Client: The target is an acylphosphatase from Photorhabdus laumondii subsp. laumondii: MIKYGVTIYVYGRVQGVGFRYQTFRWAKLNRLTGYVCNLHDGSVKIVAYGDSEQLNTLTHWLEQGGPPGARIDNFSSQSCAVEDIADFIVRH

The starting nanobody is: QVQLVESGGGSVQAGGSLRLSCAASGSTSNLKTLAWFRQAPGKGREGVAVIASSTYYADAVKGRFTISQDNAKNTLYLQMNSLKPEDTAMYYCAATPILLDAGLVFPPPLYYYWGQGTQVTVSS

Folding the sequences together gives this model.
Amino acid sequence: MIKYGVTIYVYGRVQGVGFRYQTFRWAKLNRLTGYVCNLHDGSVKIVAYGDSEQLNTLTHWLEQGGPPGARIDNFSSQSCAVEDIADFIVRH
Amino acid sequence: QVQLVESGGGSVQAGGSLRLSCAASGSTSNLKTLAWFRQAPGKGREGVAVIASSTYYADAVKGRFTISQDNAKNTLYLQMNSLKPEDTAMYYCAATPILLDAGLVFPPPLYYYWGQGTQVTVSS
Repeated sequence: MIKYGVTIYVYGRVQGVGFRYQTFRWAKLNRLTGYVCNLHDGSVKIVAYGDSEQLNTLTHWLEQGGPPGARIDNFSSQSCAVEDIADFIVRH
Repeated sequence: QVQLVESGGGSVQAGGSLRLSCAASGSTSNLKTLAWFRQAPGKGREGVAVIASSTYYADAVKGRFTISQDNAKNTLYLQMNSLKPEDTAMYYCAATPILLDAGLVFPPPLYYYWGQGTQVTVSS
């Protein structure tokens, strides 16, 4: 019903390991909108829009290690404005 | 996984003081926003005080209540001074890994961890 936005920065061995694609697939299955992209510092940025339960489920997924094959050392979340994006995409 | 347990509630005369504590255990290093909420009978849960990027207070408690935390312990405090009958409520500790800002510090759905509450009763 009410949508929120979060921006998440994920650190570790998270680039070059299929992280963005697997996050995209996971987000689509969980009906989140937003995007995922690599950053120049080697981290991955996830911008996600959804209700509180969908966003909590995303947080839990990352706490449990996220995509197989990646190693998440740390991630941080902060609230952000909701944008009206219809889908979840991989962005460059 | 975070567990929050409140204590320090009780009954006090108007004008009195109480100090609430909230002990946190589990994966607490990821928490970015810590808060006290309260709920009076027949009312919705409302924000009282929040530590996030800054410290925020509801207008009804400014100047009377102080939120703080102990750096050495995983404990959040609410010092309540000059208590009024209107402060009577169940008080809840809440936390989230999301760093909230001034425009978004009050929405209870973004607080993923909650204590069981501690009752504060202020009599005239």

Where do they meet?

Consultant: The site spans a target helix, from Ser52 to Gln64, and strands carrying Tyr4, Val6 and Asn74 to Ser79. The binder starts with CDR3 against it. Numbering is sequential along each chain, with no antibody scheme. All structures and binding outcomes here are computed, not measured. Each step mutates the parent, meaning the best design so far.

Client: Are D101P and P108A, in CDR3, likely to harm binding?

Consultant: Yes, severely; no reliable complex is predicted. Binder Asp101 only grazes target Ser79, and binder Pro108 has no lasting contact. Moving a proline may distort the loop, but neither mutation is isolated.

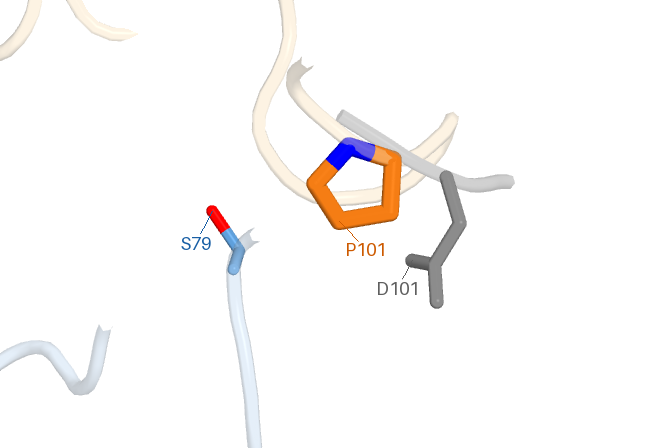
D101P beside target Ser79, with the old side chain gray, the new one orange and target residues blue, as in all close-ups. Here and below, any dashes link polar atoms that lie close in one sampled model; the discussion ignores those that don't recur across predictions.

Client: Does L99V compromise binding relative to the parent?

Consultant: Yes, it is predicted to, and its placement becomes uncertain. Binder Leu99 pairs its backbone with target Ser77 and Ser79 and rests against Gln78. Valine, shorter and branched nearer the backbone, may fit that strand edge poorly.

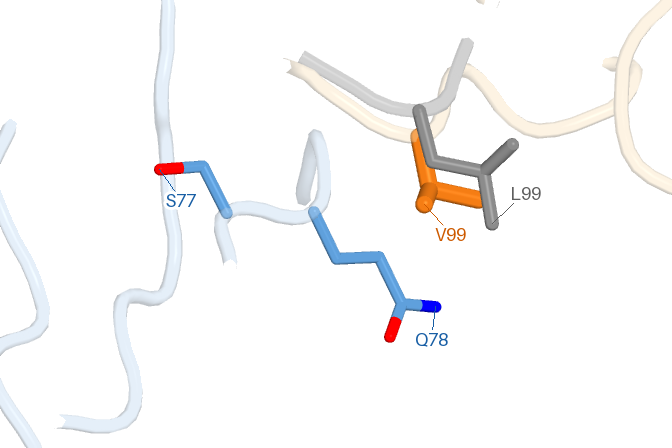
L99V with target Ser77 and Gln78.

Client: Where does P97H with P109S land?

Consultant: Above the parent in predicted binding, so both carry forward. Binder Pro97 only brushes target Ser77, whereas His97 meets target Thr59, Glu63 and Phe75. Binder Pro109 leans on target Tyr4; Ser109 hydrogen-bonds to it and, through its backbone, to target Asn56. The pose shifts, bringing CDR1 against the strand. Polar groups plausibly suit these polar surroundings, though the credit is shared.

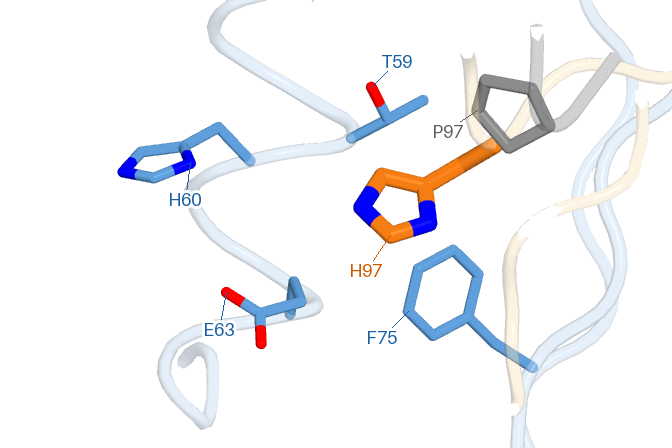
P97H with target Thr59, His60, Glu63 and Phe75.

Client: Would I regret ordering L110V, Y112R and Y113D?

Consultant: Probably; predicted binding is far worse, with no credible pose. In the parent, binder Leu110 covers target Tyr4 and Ser52, binder Tyr112 lies against target Asn56 and His60, and binder Tyr113 skims target His60 and Glu63. Losing so much nonpolar surface may be the cause.

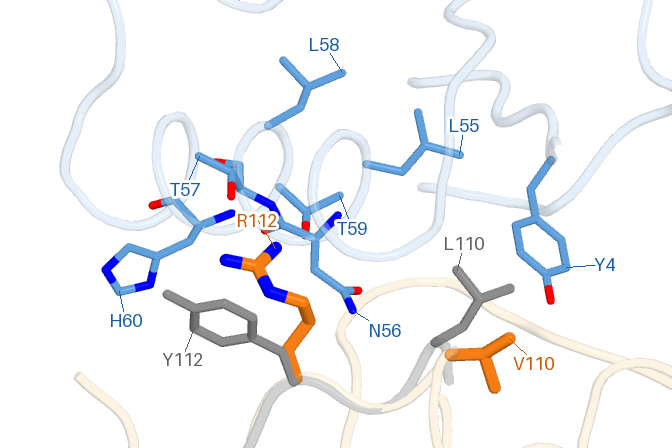
Y112R and L110V laid onto the parent's pose, near target Tyr4, Asn56 and His60.

Client: Gain, loss or no change from K32Q, D101S and F106G?

Consultant: A predicted loss, without a dependable pose. Binder Lys32, in CDR1, rests on target Ser76, and binder Asp101 hydrogen-bonds to target Ser79. Binder Phe106 has no stable contact, but glycine could loosen the loop.

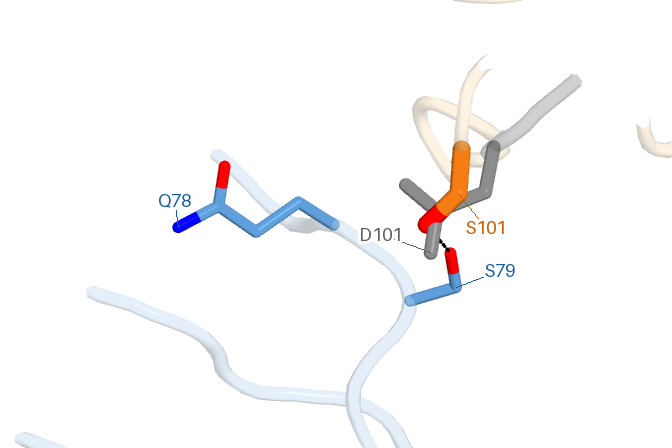
D101S with target Gln78 and Ser79.

Client: Are L110F, Y112D and Y113K likely to be harmful?

Consultant: Yes, likely harmful. Binder Phe110 keeps leucine's contacts and adds target Leu55 and Asn56, but binder Asp112 loses target His60, and Lys113 hardly reaches target Glu63. Binder His97 and Ser109 also lose contacts, suggesting a looser hold on the site.

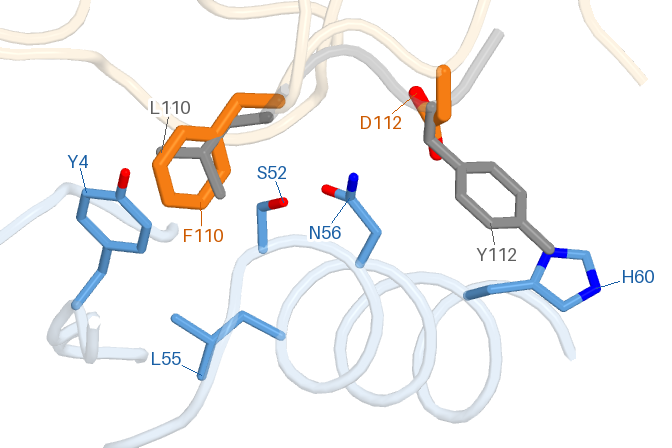
L110F and Y112D with target Tyr4, Ser52, Leu55, Asn56 and His60.

Client: Does L110E compromise binding?

Consultant: Yes, badly in the prediction, which finds no convincing pose. Glutamate replaces the leucine covering target Tyr4 and Ser52, and partly burying a charge there is probably costly.

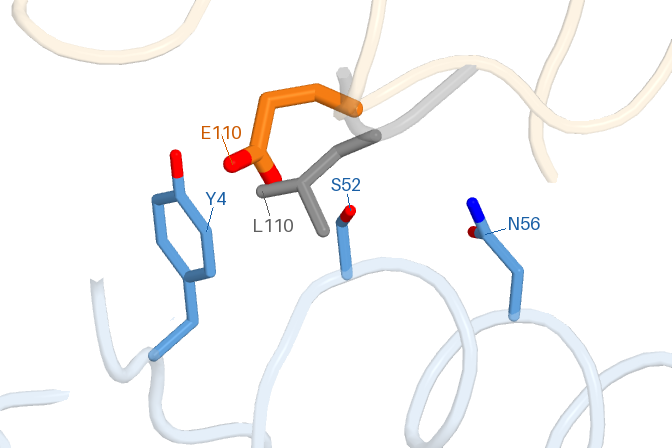
L110E laid onto the parent's pose, near target Tyr4, Ser52 and Asn56.

Client: Where does L110V with Y111F land?

Consultant: Far below the parent, with no trustworthy complex predicted. Binder Tyr111 only grazes target Asn56, so I suspect valine is too short to cover target Tyr4, though it isn't tested alone.

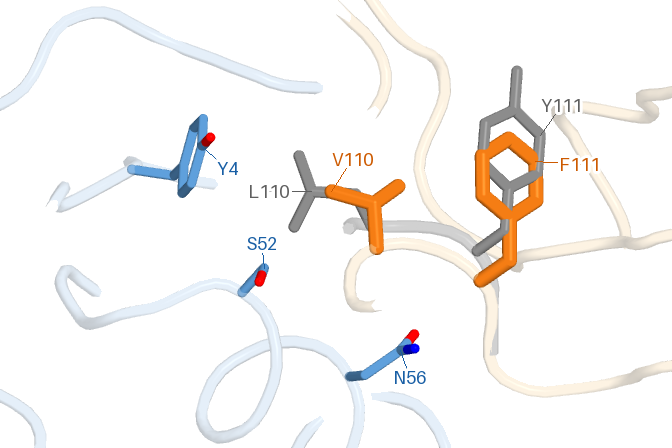
L110V and Y111F with target Tyr4, Ser52 and Asn56.

Client: Would I regret P107V?

Consultant: No, predicted binding improves, and it is kept. Binder Pro107 has no lasting contact in this parent, while Val107 brushes target Tyr4. Binder Ser109 switches its hydrogen bond from target Tyr4 to Ser52. Removing proline's constraint may let the loop settle.

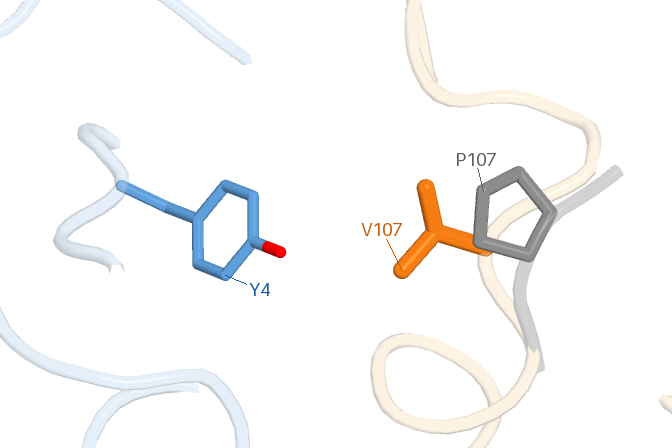
P107V beside target Tyr4.

Client: Gain, loss or no change from S29Q and N30F, in CDR1?

Consultant: A predicted gain, and both stay. Binder Asn30 hydrogen-bonds to target Glu63 and the Phe75 backbone; Phe30 instead lies across target Glu63, Asn74 and Phe75. Binder Gln29 just reaches target Asn74, where serine had no regular contact. Binder Gln1 and Ser27 also engage target Glu63. Aromatic packing may outweigh the lost bonds, but the mutations come together.

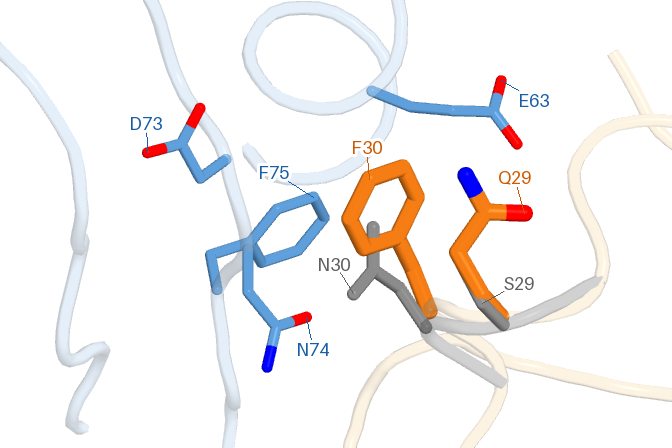
N30F and S29Q with target Glu63, Asp73, Asn74 and Phe75.

Client: Are I98L and Y112L likely to be harmful?

Consultant: Yes, likely very harmful. Binder Ile98 sits against target Val6, Gln78 and Ser79; leucine keeps only Val6. Binder Leu112 keeps target Asn56 but loses His60, and binder Leu99 loses a hydrogen bond to target Ser79. Shape seems to matter beyond hydrophobicity.

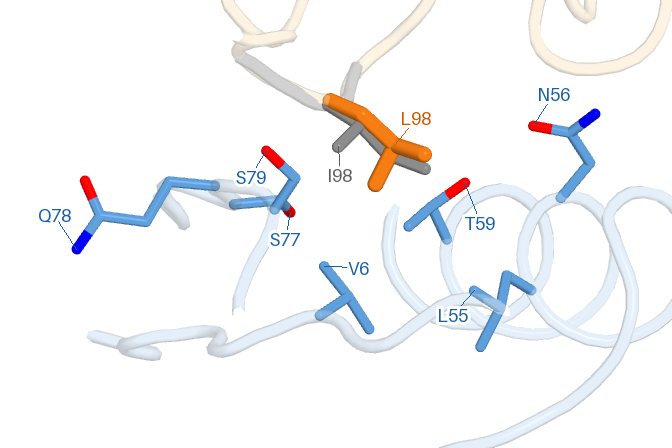
I98L near target Val6, Gln78 and Ser79.

Client: Do I98Q and Y113N compromise binding?

Consultant: Yes, greatly by prediction, and no pose is reliable. Glutamine brings a polar group to the position facing hydrophobic target Val6. Asparagine is probably too short for the hydrogen bonds binder Tyr113 now makes to target His60 and Glu63. Either could be responsible.

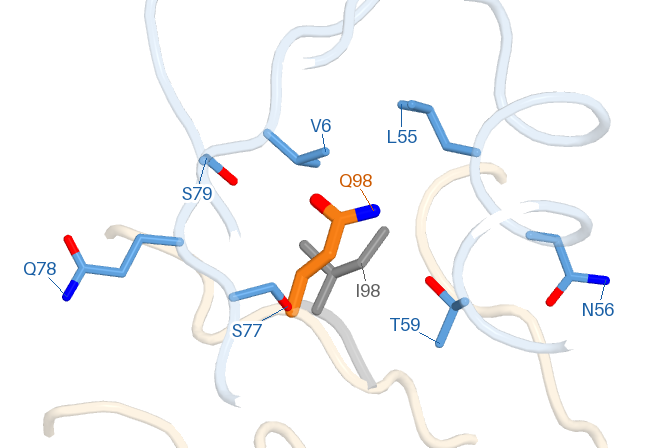
I98Q near target Val6, Gln78 and Ser79.

Client: Where does Y113W land?

Consultant: Below the parent, as modelled. Tryptophan loses those hydrogen bonds and only skims target His60. That suggests tyrosine's hydroxyl matters more than ring size.

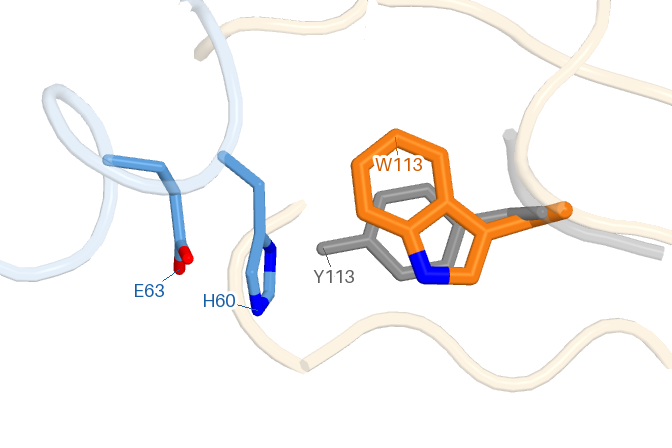
Y113W with target His60 and Glu63.

Client: Would I regret V107M with L110F?

Consultant: Not really; predicted binding is about unchanged, and the parent stays. Binder Met107 meets target Tyr4 more fully than valine, and Phe110 keeps target Tyr4 and Ser52 while adding a backbone hydrogen bond to Asn56. Binder Tyr113 loses its bond to target Glu63, perhaps offsetting the additions.

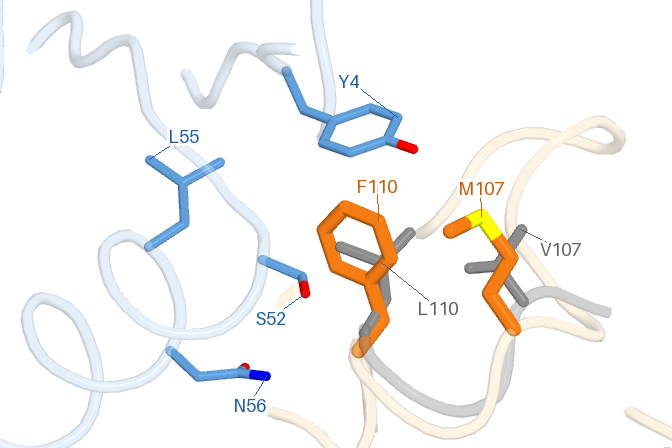
L110F and V107M with target Tyr4, Ser52, Leu55 and Asn56.

Client: Gain, loss or no change from L99M, Y111L and Y112D?

Consultant: A large predicted loss, which the contacts don't explain. Binder Met99 preserves the strand pairing, Leu111 gives up only a faint touch on target Asn56, and Asp112 keeps tyrosine's partners while adding a hydrogen bond to target His60.

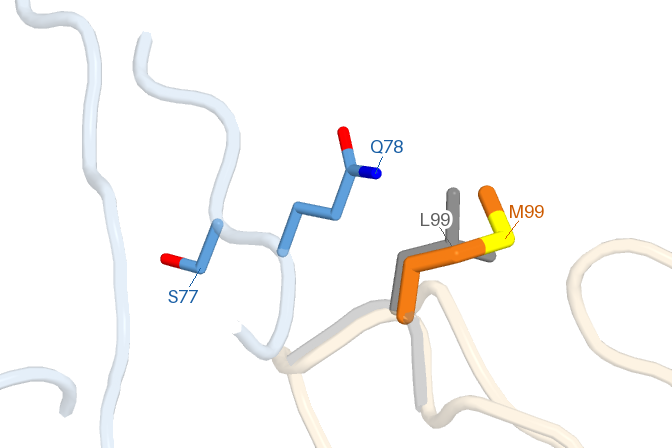
L99M with target Ser77 and Gln78.

Client: Are F30R, I98L and Y111R likely to be harmful?

Consultant: Yes, likely very harmful; the complex can't be placed with confidence. The binder loses its ring against target Phe75, reshapes the side chain facing target Val6, and adds a charge near target Asn56. Their shares can't be separated.

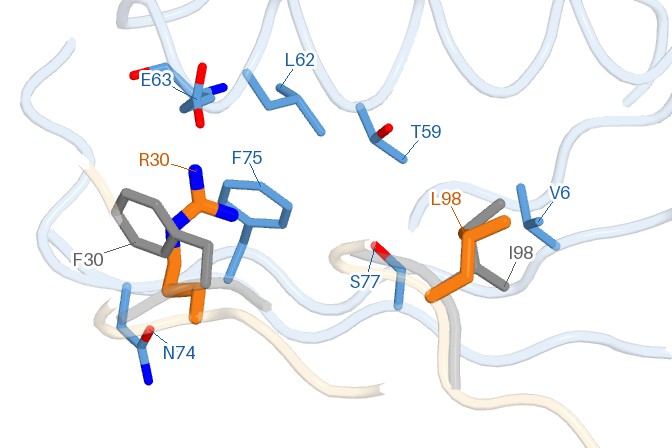
I98L and F30R laid onto the parent's pose, near target Val6, Glu63 and Phe75.

Client: Do K32Q, T96S and G103E compromise binding?

Consultant: No, they are a predicted improvement and carry forward. The contacts offer little explanation. Binder Gln32 touches target Ser76 more lightly than lysine, Ser96 drops threonine's faint contact with target Asn56, and position 103 still has no steady partner. Binder Tyr113 settles against target Glu63 but loses its bond to His60.

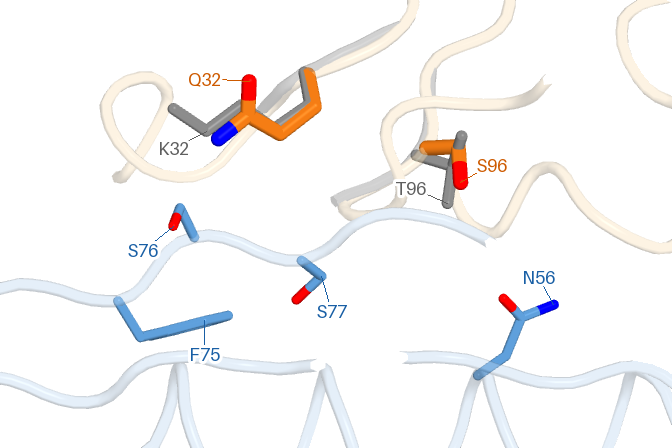
K32Q and T96S with target Asn56, Phe75, Ser76 and Ser77.

Client: Where does D101S alone land?

Consultant: On par in the prediction, so the parent stays. The hydrogen bond to target Ser79 comes from the binder's backbone and survives. With K32Q also tolerated, F106G becomes the suspect in that earlier trio, although the parent has changed since.

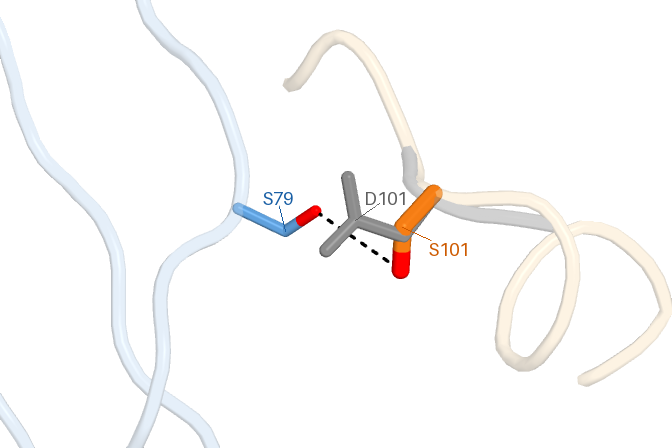
D101S beside target Ser79.

Client: Would I regret Q32N, S109K and Y112T?

Consultant: Probably; predicted binding gets worse. Binder Asn32 keeps glutamine's light contacts, but Lys109 loses serine's hydrogen bond to target Ser52, and Thr112 loses target His60 and only grazes Asn56. A weaker grip on the helix is the likely reason.

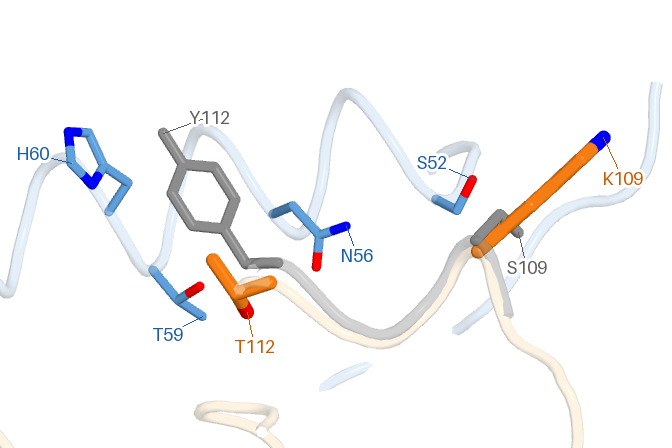
S109K and Y112T with target Ser52, Asn56, Thr59 and His60.

Client: Which design is best overall?

Consultant: The one carrying S29Q, N30F, K32Q, T96S, P97H, G103E, P107V and P109S. It has a confident modelled interface and is predicted to bind far better than the start: QVQLVESGGGSVQAGGSLRLSCAASGSTQFLQTLAWFRQAPGKGREGVAVIASSTYYADAVKGRFTISQDNAKNTLYLQMNSLKPEDTAMYYCAASHILLDAELVFVPSLYYYWGQGTQVTVSS

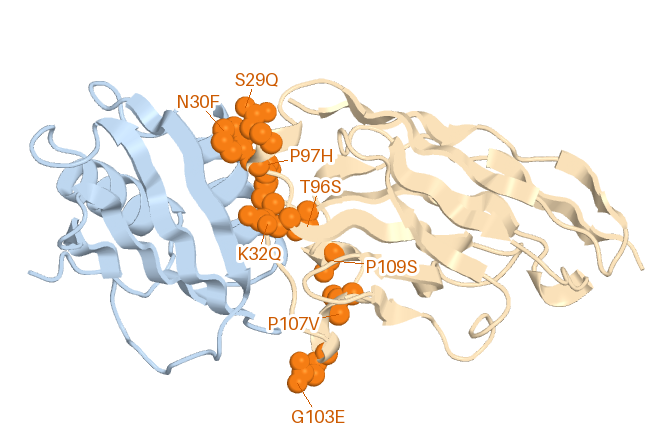
The final complex, with the target pale blue, the binder pale orange and side chains that differ from the start as orange spheres.

Client: What does this target want from a binder?

Consultant: Along the strands, the predictions favor binder Ile98 against target Val6, and Leu99 pairing its backbone with target Ser77 and Ser79. At target Tyr4 they favor a large hydrophobic side chain at binder position 110, leucine or possibly phenylalanine, with Leu104 nearby and valine over proline at 107.

Along the helix, they favor binder His97 hydrogen-bonding to target Thr59 and Glu63, a small polar Ser109 for target Ser52, Tyr112 against target Asn56 and His60, and Tyr113 bonding to target Glu63. Binder Phe30 bridges target Glu63 and Phe75. Support for positions 30, 97, 98, 109 and 112 comes only from combined mutations.

They argue most directly against valine at binder position 99, glutamate at 110 and tryptophan at 113. Every variant replacing binder Ile98 or Tyr112, or putting valine at 110, is also predicted to bind worse.